# Shaping a minibinder against the sulfur carrier protein ThiS

An arginine stands on a loop of ThiS, a sulfur carrier protein from Pseudomonadota, offering a binder both a long aliphatic stem and a positively charged tip. Beside it lies a strand surface of alanines and valine, which leads into a glycine-rich tail. Here we compare variants of an 82-residue helical minibinder that covers this site. Every structure and outcome described below comes from computational prediction, and none has been measured.

Target sequence: MEIELNGLPHLVKDRQNVRELVDELNLAQQALAVAVNREVVPRSMWLQRVLQPHDQVDLVRPIGGG

Starting binder sequence: MSFLERQIAKELNKLLIIAAEKGNREVKEGAAGAVILFYEGDYDRFDKQIDYLINDLAPKIDAPEFKKIAKKIKKINIKLMN

Predicted structure:
Amino acid sequence: MEIELNGLPHLVKDRQNVRELVDELNLAQQALAVAVNREVVPRSMWLQRVLQPHDQVDLVRPIGGG
Amino acid sequence: MSFLERQIAKELNKLLIIAAEKGNREVKEGAAGAVILFYEGDYDRFDKQIDYLINDLAPKIDAPEFKKIAKKIKKINIKLMN
């Protein structure tokens, strides 16, 4: 299924949760804030928040240069 | 979660999205830091992080509502801490 990740289309598995998305992107070890549909999902809720088709997901992470 | 904490959470949602859409790296990290501190329950460090958002980071983002929202959070957090 397709979601919007930081303004761009992104494919995820059906019934994928926020924790699995963060793990797939290799971001689990970083200071990361996550919002779904403009509402913060705290880390304690990442396993419970199942992504839906066309969810607007914003990940806010450090952007490192090289 | 208390009424005042829910009010802060609502404003933090807005703040994080503004930072994500319009902020540079430093502003994004600062806003994300505030969210993390709030949900960890570290309200003393959260209060200091909000001051950092208002005084140091707000001038670096072209979104005047960022400072207004951070100031609103500060007012609510003062009530919560009293």

In the starting model, helix 1 of the binder places Ile17 and Glu21 against that arginine, Arg38. Binder Leu16 rests on target Ala33 and Val60, and binder Asn13 hydrogen bonds to the backbone of target Val40. Helix 2 runs alongside, reaching from the target's tail to its Pro42. Each step makes one substitution in the running best and is judged against it.

## Step 1: I17E

I17E, on helix 1, scores below the starting design. Binder Ile17 lies against target Arg38, whereas the glutamate variant cannot be placed on the target with confidence. An acid near an arginine may look attractive, but the loss of nonpolar contact with the arginine's stem could outweigh any charge pairing. The starting design remains the running best.

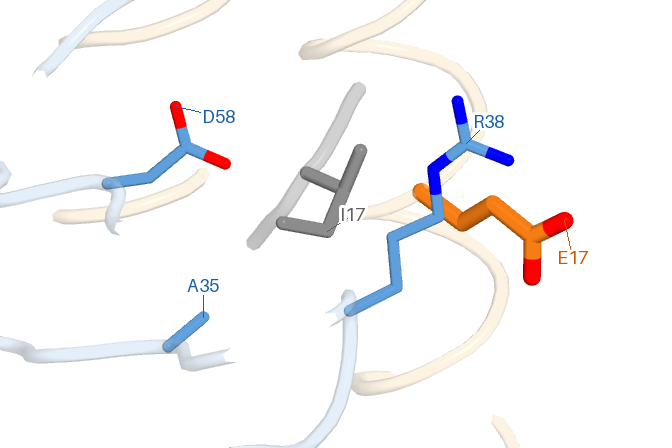
I17E near target Ala35, Arg38 and Asp58, with the old side chain in gray, the new one in orange and target residues in blue. Only one of the repeated predictions is pictured each time, with dashes for its possible hydrogen bonds; the text counts only contacts that most of the models share.

## Step 2: L16F

The calculation strongly favors L16F, also on helix 1. Leucine reaches target Ala33 and Val60, and phenylalanine keeps both while extending to Ala35 and Val40. Alanines leave a shallow nonpolar surface, which a broad ring probably covers more completely. Elsewhere, binder Asn13 gains a hydrogen bond to the backbone of target Arg38, and binder Val35 loses touch with target Val40. L16F is carried forward.

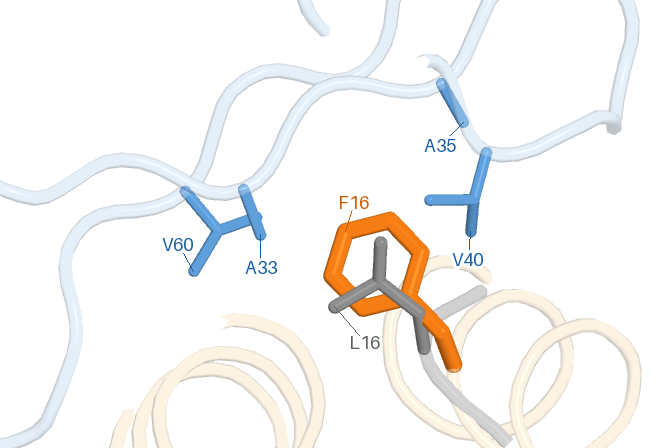
L16F among target Ala33, Ala35, Val40 and Val60.

## Step 3: I36V

With I36V on helix 2, the design is expected to be a stronger binder. Valine meets target Ala31, Leu32 and Pro62 just as isoleucine does, so the differences lie elsewhere. Binder Gln49 gains hydrogen bonds to the backbone of target Ile63 and Gly65, and binder Glu29 shifts from target Pro62 to Arg61. The smaller side chain may let the tail settle more comfortably against the binder. I36V joins L16F in the running best.

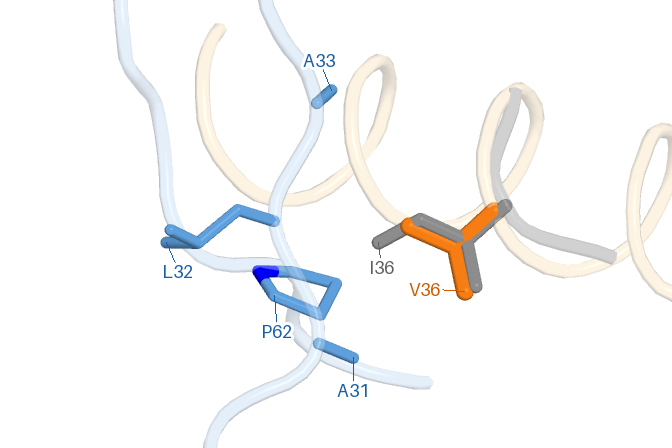
I36V beside target Ala31, Leu32, Ala33 and Pro62.

## Step 4: Y39L

Y39L, further along helix 2, scores far below the running best. Leucine still touches target Pro42, as tyrosine does, but binder Val36 loses target Ala31 and Leu32, and binder Asn13 no longer rests against target Val40. Aromatic rings pair well with proline, and this one may help hold its neighbors in register. Tyr39 stays.

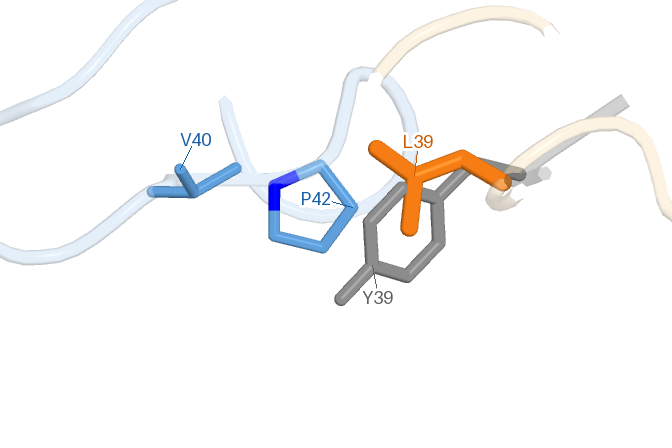
Y39L with target Val40 and Pro42.

## Step 5: V36M

V36M is strongly disfavored by the calculation. Methionine retains valine's contacts with target Ala31 and Pro62 but gives up Leu32, while binder Asn13 loses its packing against target Val40. Valine outranks isoleucine here and methionine falls far behind valine, which suggests a tight space best filled by a compact side chain. The running best keeps Val36.

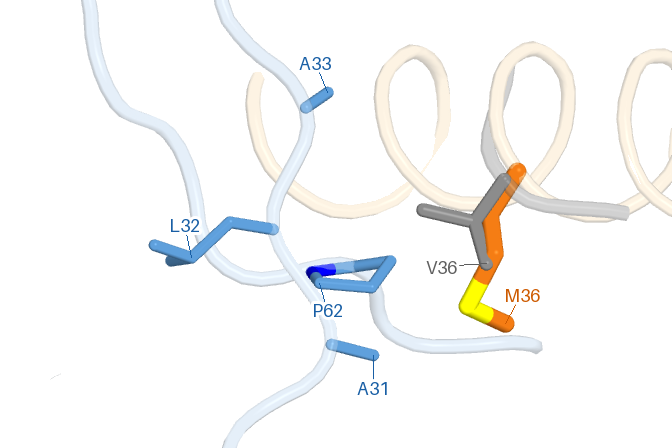
V36M next to target Ala31, Leu32, Ala33 and Pro62.

## Step 6: F16E

The F16E variant is expected to be a much weaker binder. Phenylalanine covers target Ala33, Ala35, Val40 and Val60, and with glutamate no reliable arrangement of the complex emerges. The likely cost is twofold: the ring's packing disappears, and a carboxylate would have to shed water against a nonpolar surface. Phe16 is retained.

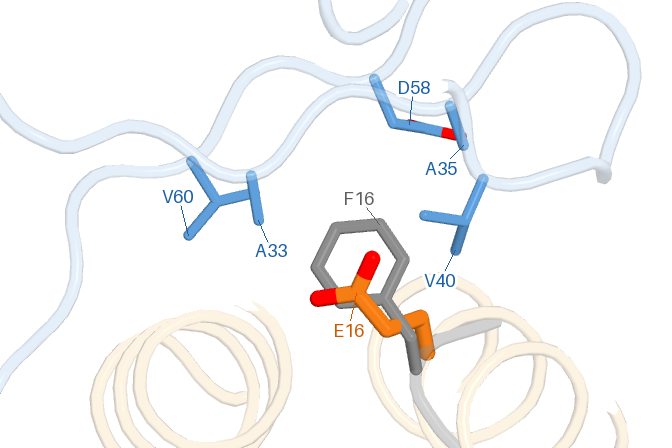
F16E laid onto the earlier design's pose, with target Ala33, Ala35, Val40, Asp58 and Val60.

## Step 7: A20L

A20L, a turn beyond Phe16 on helix 1, scores above the running best. Alanine only grazes target Asp58, while leucine is long enough to lie against it. Even a charged residue has carbon atoms to pack against, and leucine plausibly fills a gap at the edge of the interface. Binder Val36 also gains target Ala33, while binder Asn13 loses target Glu39. The running best now carries L16F, I36V and A20L.

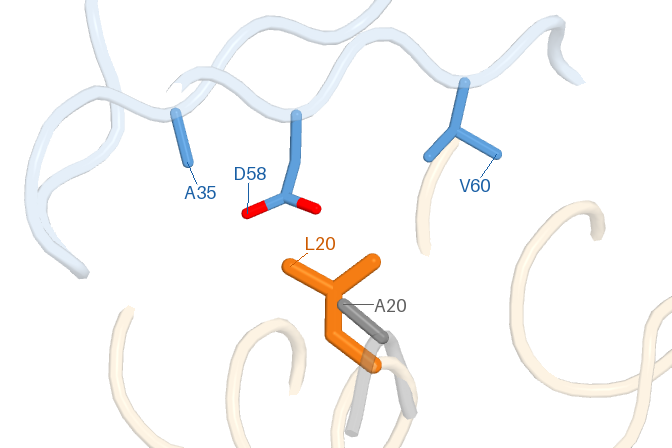
A20L alongside target Ala35, Asp58 and Val60.

## Step 8: E21D

E21D, on helix 1, scores about level with the running best. Both glutamate and aspartate form a salt bridge with target Arg38. The flexible arginine can presumably accommodate an acid that is one methylene shorter. With no advantage to the substitution, Glu21 stays.

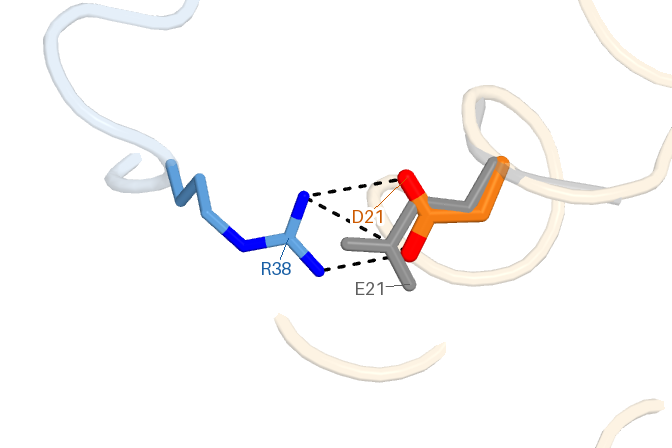
E21D and target Arg38.

## Step 9: F16Y

The calculation disfavors F16Y. Tyrosine preserves the ring's contacts with target Ala33, Ala35 and Val40 but loses Val60, and binder Val36 parts from target Ala31. The added hydroxyl needs both room and a hydrogen bond partner, so it may displace the ring on this nonpolar patch. The running best keeps phenylalanine.

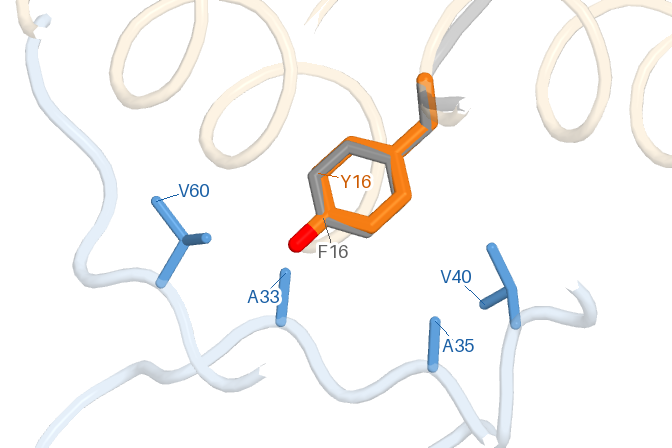
F16Y among target Ala33, Ala35, Val40 and Val60.

## Step 10: Q49M

Predicted binding is essentially unchanged by Q49M, on helix 3. Glutamine's hydrogen bonds to the backbone of target Ile63 and Gly65 give way to methionine packing against Ile63. Binder Tyr52 moves from target Gly65 to Ile63, while binder Glu29 and Val36 lose packing with target Arg61 and Ala31, respectively. The new nonpolar contacts may roughly repay the losses. Gln49 is kept.

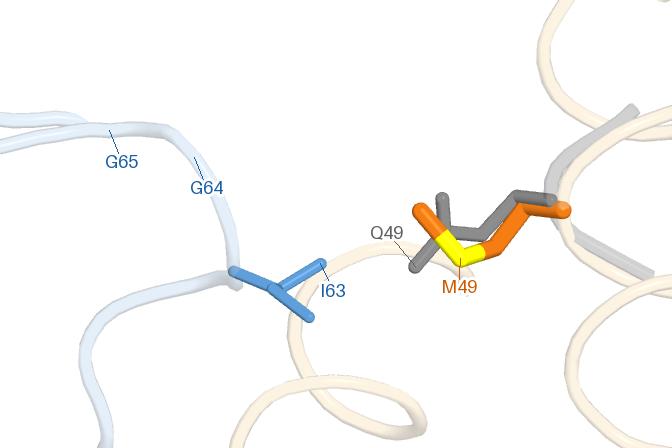
Q49M near target Ile63, Gly64 and Gly65.

## Step 11: A32V

A32V, on helix 2, is expected to give a much weaker binder. Binder Ala32 sits against target Val60 and Pro62, whereas valine meets target Leu32, Ala33 and Val60. Binder Phe16 loses target Ala35, and binder Glu29 trades its packing and salt bridge with target Arg61 for contact with Pro62. Although binder Leu20 gains target Val60, the added methyl groups appear to wedge a close-fitting interface out of alignment. Alanine stays.

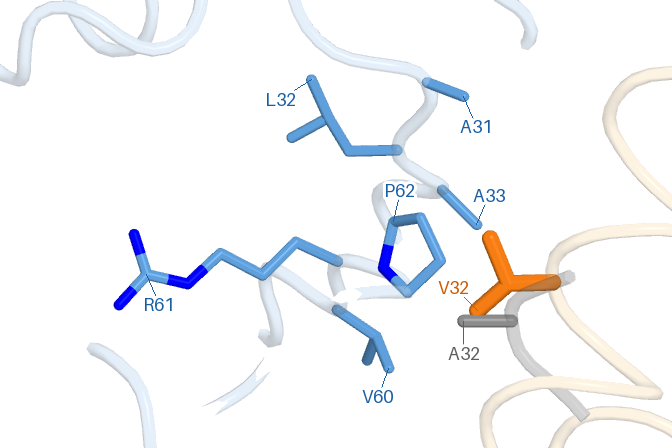
A32V with target Ala31, Leu32, Ala33, Val60, Arg61 and Pro62.

## Step 12: I17M

The calculation has no clear preference between I17M and the running best. Methionine lies along target Arg38 as isoleucine does, though binder Asn13 loses its packing against target Val40. A branched and an unbranched nonpolar chain seem to serve the arginine about equally well. Ile17 remains.

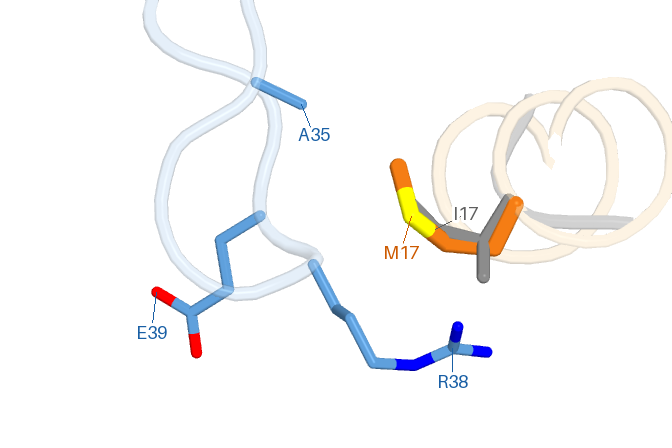
I17M beside target Ala35, Arg38 and Glu39.

## Step 13: E29K

E29K, a charge reversal on helix 2, scores about the same as the running best. Glutamate's salt bridge with target Arg61 is replaced by a close approach of like charges. However, lysine hydrogen bonds to the Arg61 backbone, touches target Pro62, and retains both the packing and the backbone-to-backbone hydrogen bond with target Ile63. Binder Val36 loses target Pro62. Either the salt bridge contributes little or the new contacts compensate, and the substitution is not adopted.

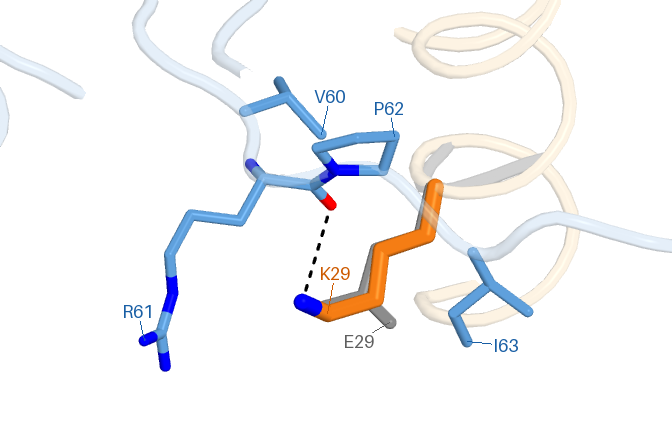
E29K along target Val60, Arg61, Pro62 and Ile63.

## Step 14: Y39A

Y39A scores below the running best. Tyrosine leans on target Pro42, while alanine makes no lasting contact with the target. Since leucine is also disfavored here, the aromatic ring seems to supply something neither aliphatic residue can. The contacts do not settle why leucine, tested on an earlier running best, suffers the larger drop. Tyr39 is kept.

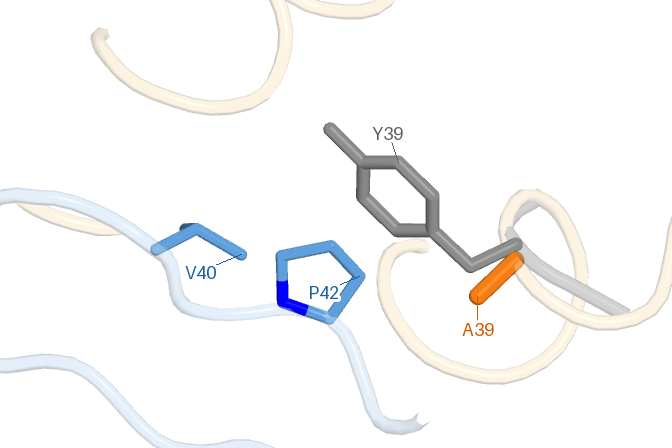
Y39A with target Val40 and Pro42.

## Step 15: E29A

E29A leaves expected binding about where it is. Alanine gives up the salt bridge and packing with target Arg61, but touches Pro62 and Ile63 and keeps the main-chain hydrogen bond to Ile63. Binder Val36 again loses target Pro62. That hydrogen bond needs no particular side chain, which may help explain the tolerance. The running best is unchanged.

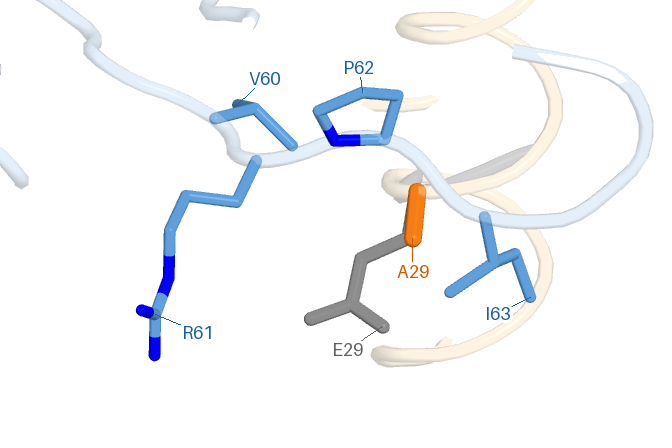
E29A next to target Val60, Arg61, Pro62 and Ile63.

## Step 16: G30F

G30F, on helix 2, is neither favored nor disfavored. Glycine hardly reaches target Ile63, and phenylalanine packs against it. Binder Leu37 and Arg45 gain contact with target Gly65 as binder Tyr52 loses it, and binder Glu29 stops packing against target Arg61. The tail probably rearranges around the ring, exchanging contacts without net benefit. Gly30 stays.

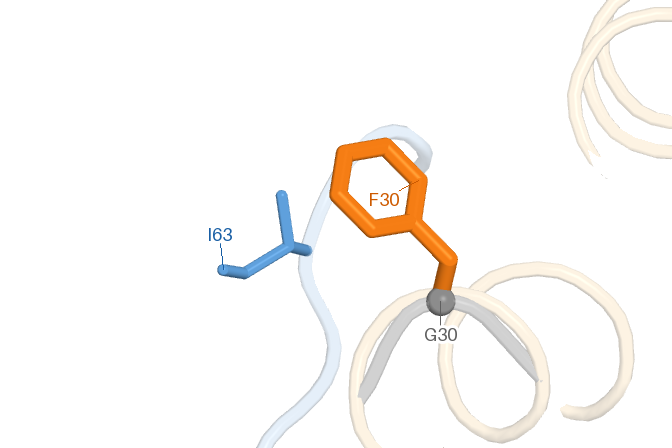
G30F and target Ile63.

## Step 17: E29Y

The E29Y variant scores on a par with the running best. Tyrosine spreads over target Val60, Pro62 and Ile63, without glutamate's salt bridge to Arg61 or its main-chain hydrogen bond to Ile63. Binder Gln49 also loses its hydrogen bond to target Ile63. Even these backbone interactions appear replaceable, perhaps because the ring adds packing. Glu29 is retained.

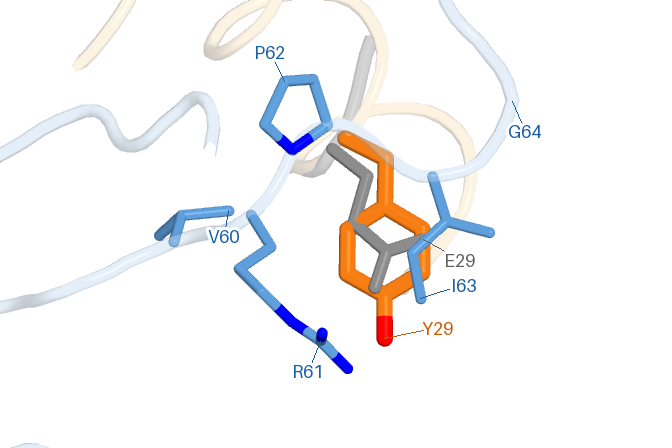
E29Y along target Val60, Arg61, Pro62, Ile63 and Gly64.

## Step 18: L20V

L20V makes little difference to the calculation. Valine, like leucine, rests against target Asp58. Binder Asn13 regains target Glu39 and binder Val36 loses target Ala33, reversing the side effects of A20L. This suggests that leucine's advantage over alanine comes from reaching Asp58, which valine can also do. Leu20 remains.

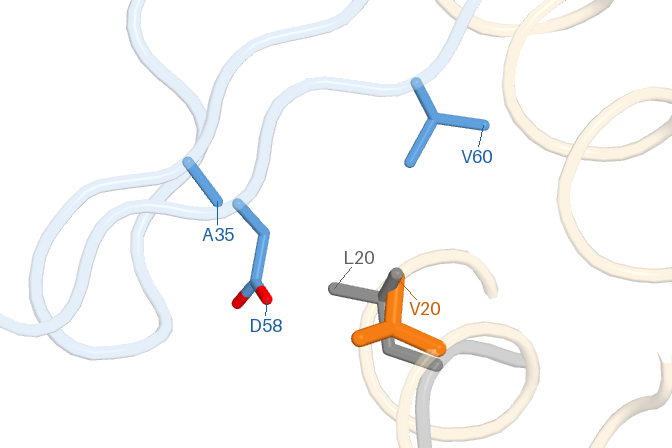
L20V near target Ala35, Asp58 and Val60.

## Step 19: I17T

With I17T, the design is expected to bind about as well as the running best. Threonine maintains the packing against target Arg38 and adds a hydrogen bond to its backbone. Binder Leu20 and Val35 gain target Arg38 and Val40, respectively, while binder Asn13 and Val36 lose packing with target Val40 and Ala31. A small polar residue is thus tolerated, so glutamate's penalty may reflect its charge or shape more than polarity alone. Ile17 stays.

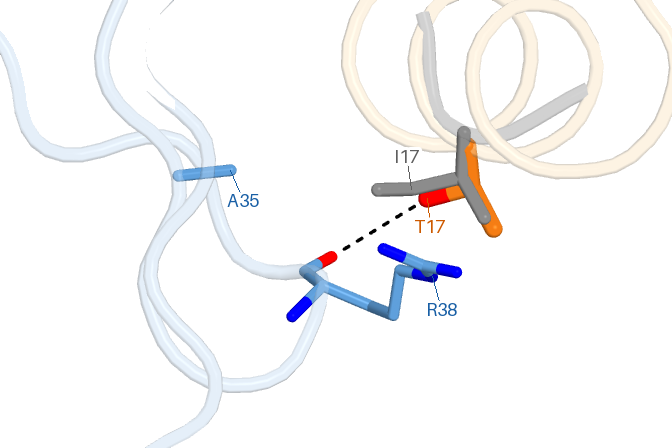
I17T beside target Ala35 and Arg38.

## The overall best design

The best design is the one reached in step 7, combining L16F, A20L and I36V. It scores far above the starting design, and its interface is predicted with confidence.

Final binder sequence: MSFLERQIAKELNKLFIIALEKGNREVKEGAAGAVVLFYEGDYDRFDKQIDYLINDLAPKIDAPEFKKIAKKIKKINIKLMN

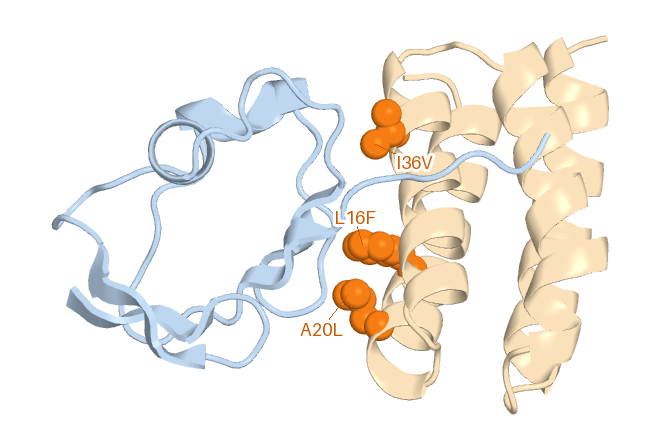
The whole final complex, with the target in pale blue, the binder in pale orange and the side chains that differ from the start as orange spheres.

## What ThiS wants from a binder

The predictions favor a closely fitted nonpolar center. At binder position 16, phenylalanine best covers target Ala33, Ala35, Val40 and Val60, outranking leucine, tyrosine and glutamate. On helix 2, they favor compact residues where space seems limited: alanine at position 32, against target Val60 and Pro62, and valine at position 36, against target Ala31, Leu32, Ala33 and Pro62. Position 39 does best with tyrosine's ring on target Pro42.

Around this center there is more choice. Binder position 20 benefits from a side chain that reaches target Asp58, whether leucine or valine. Target Arg38 accepts isoleucine, methionine or threonine at binder position 17, and either acid at position 21. Binder Asn13 hydrogen bonds to the backbone of the same loop, although no substitution tests its contribution. Positions 29, 30 and 49, which face the target's tail, tolerate very different chemistry without predicted gain.

The calculations argue against glutamate at binder position 16 or 17, a hydroxyl on the ring at 16, extra bulk at 32 or 36, and removal of the ring at 39. They favor matching size and shape over the target's strands and adjoining loops, and give little reward for new side chains along its tail.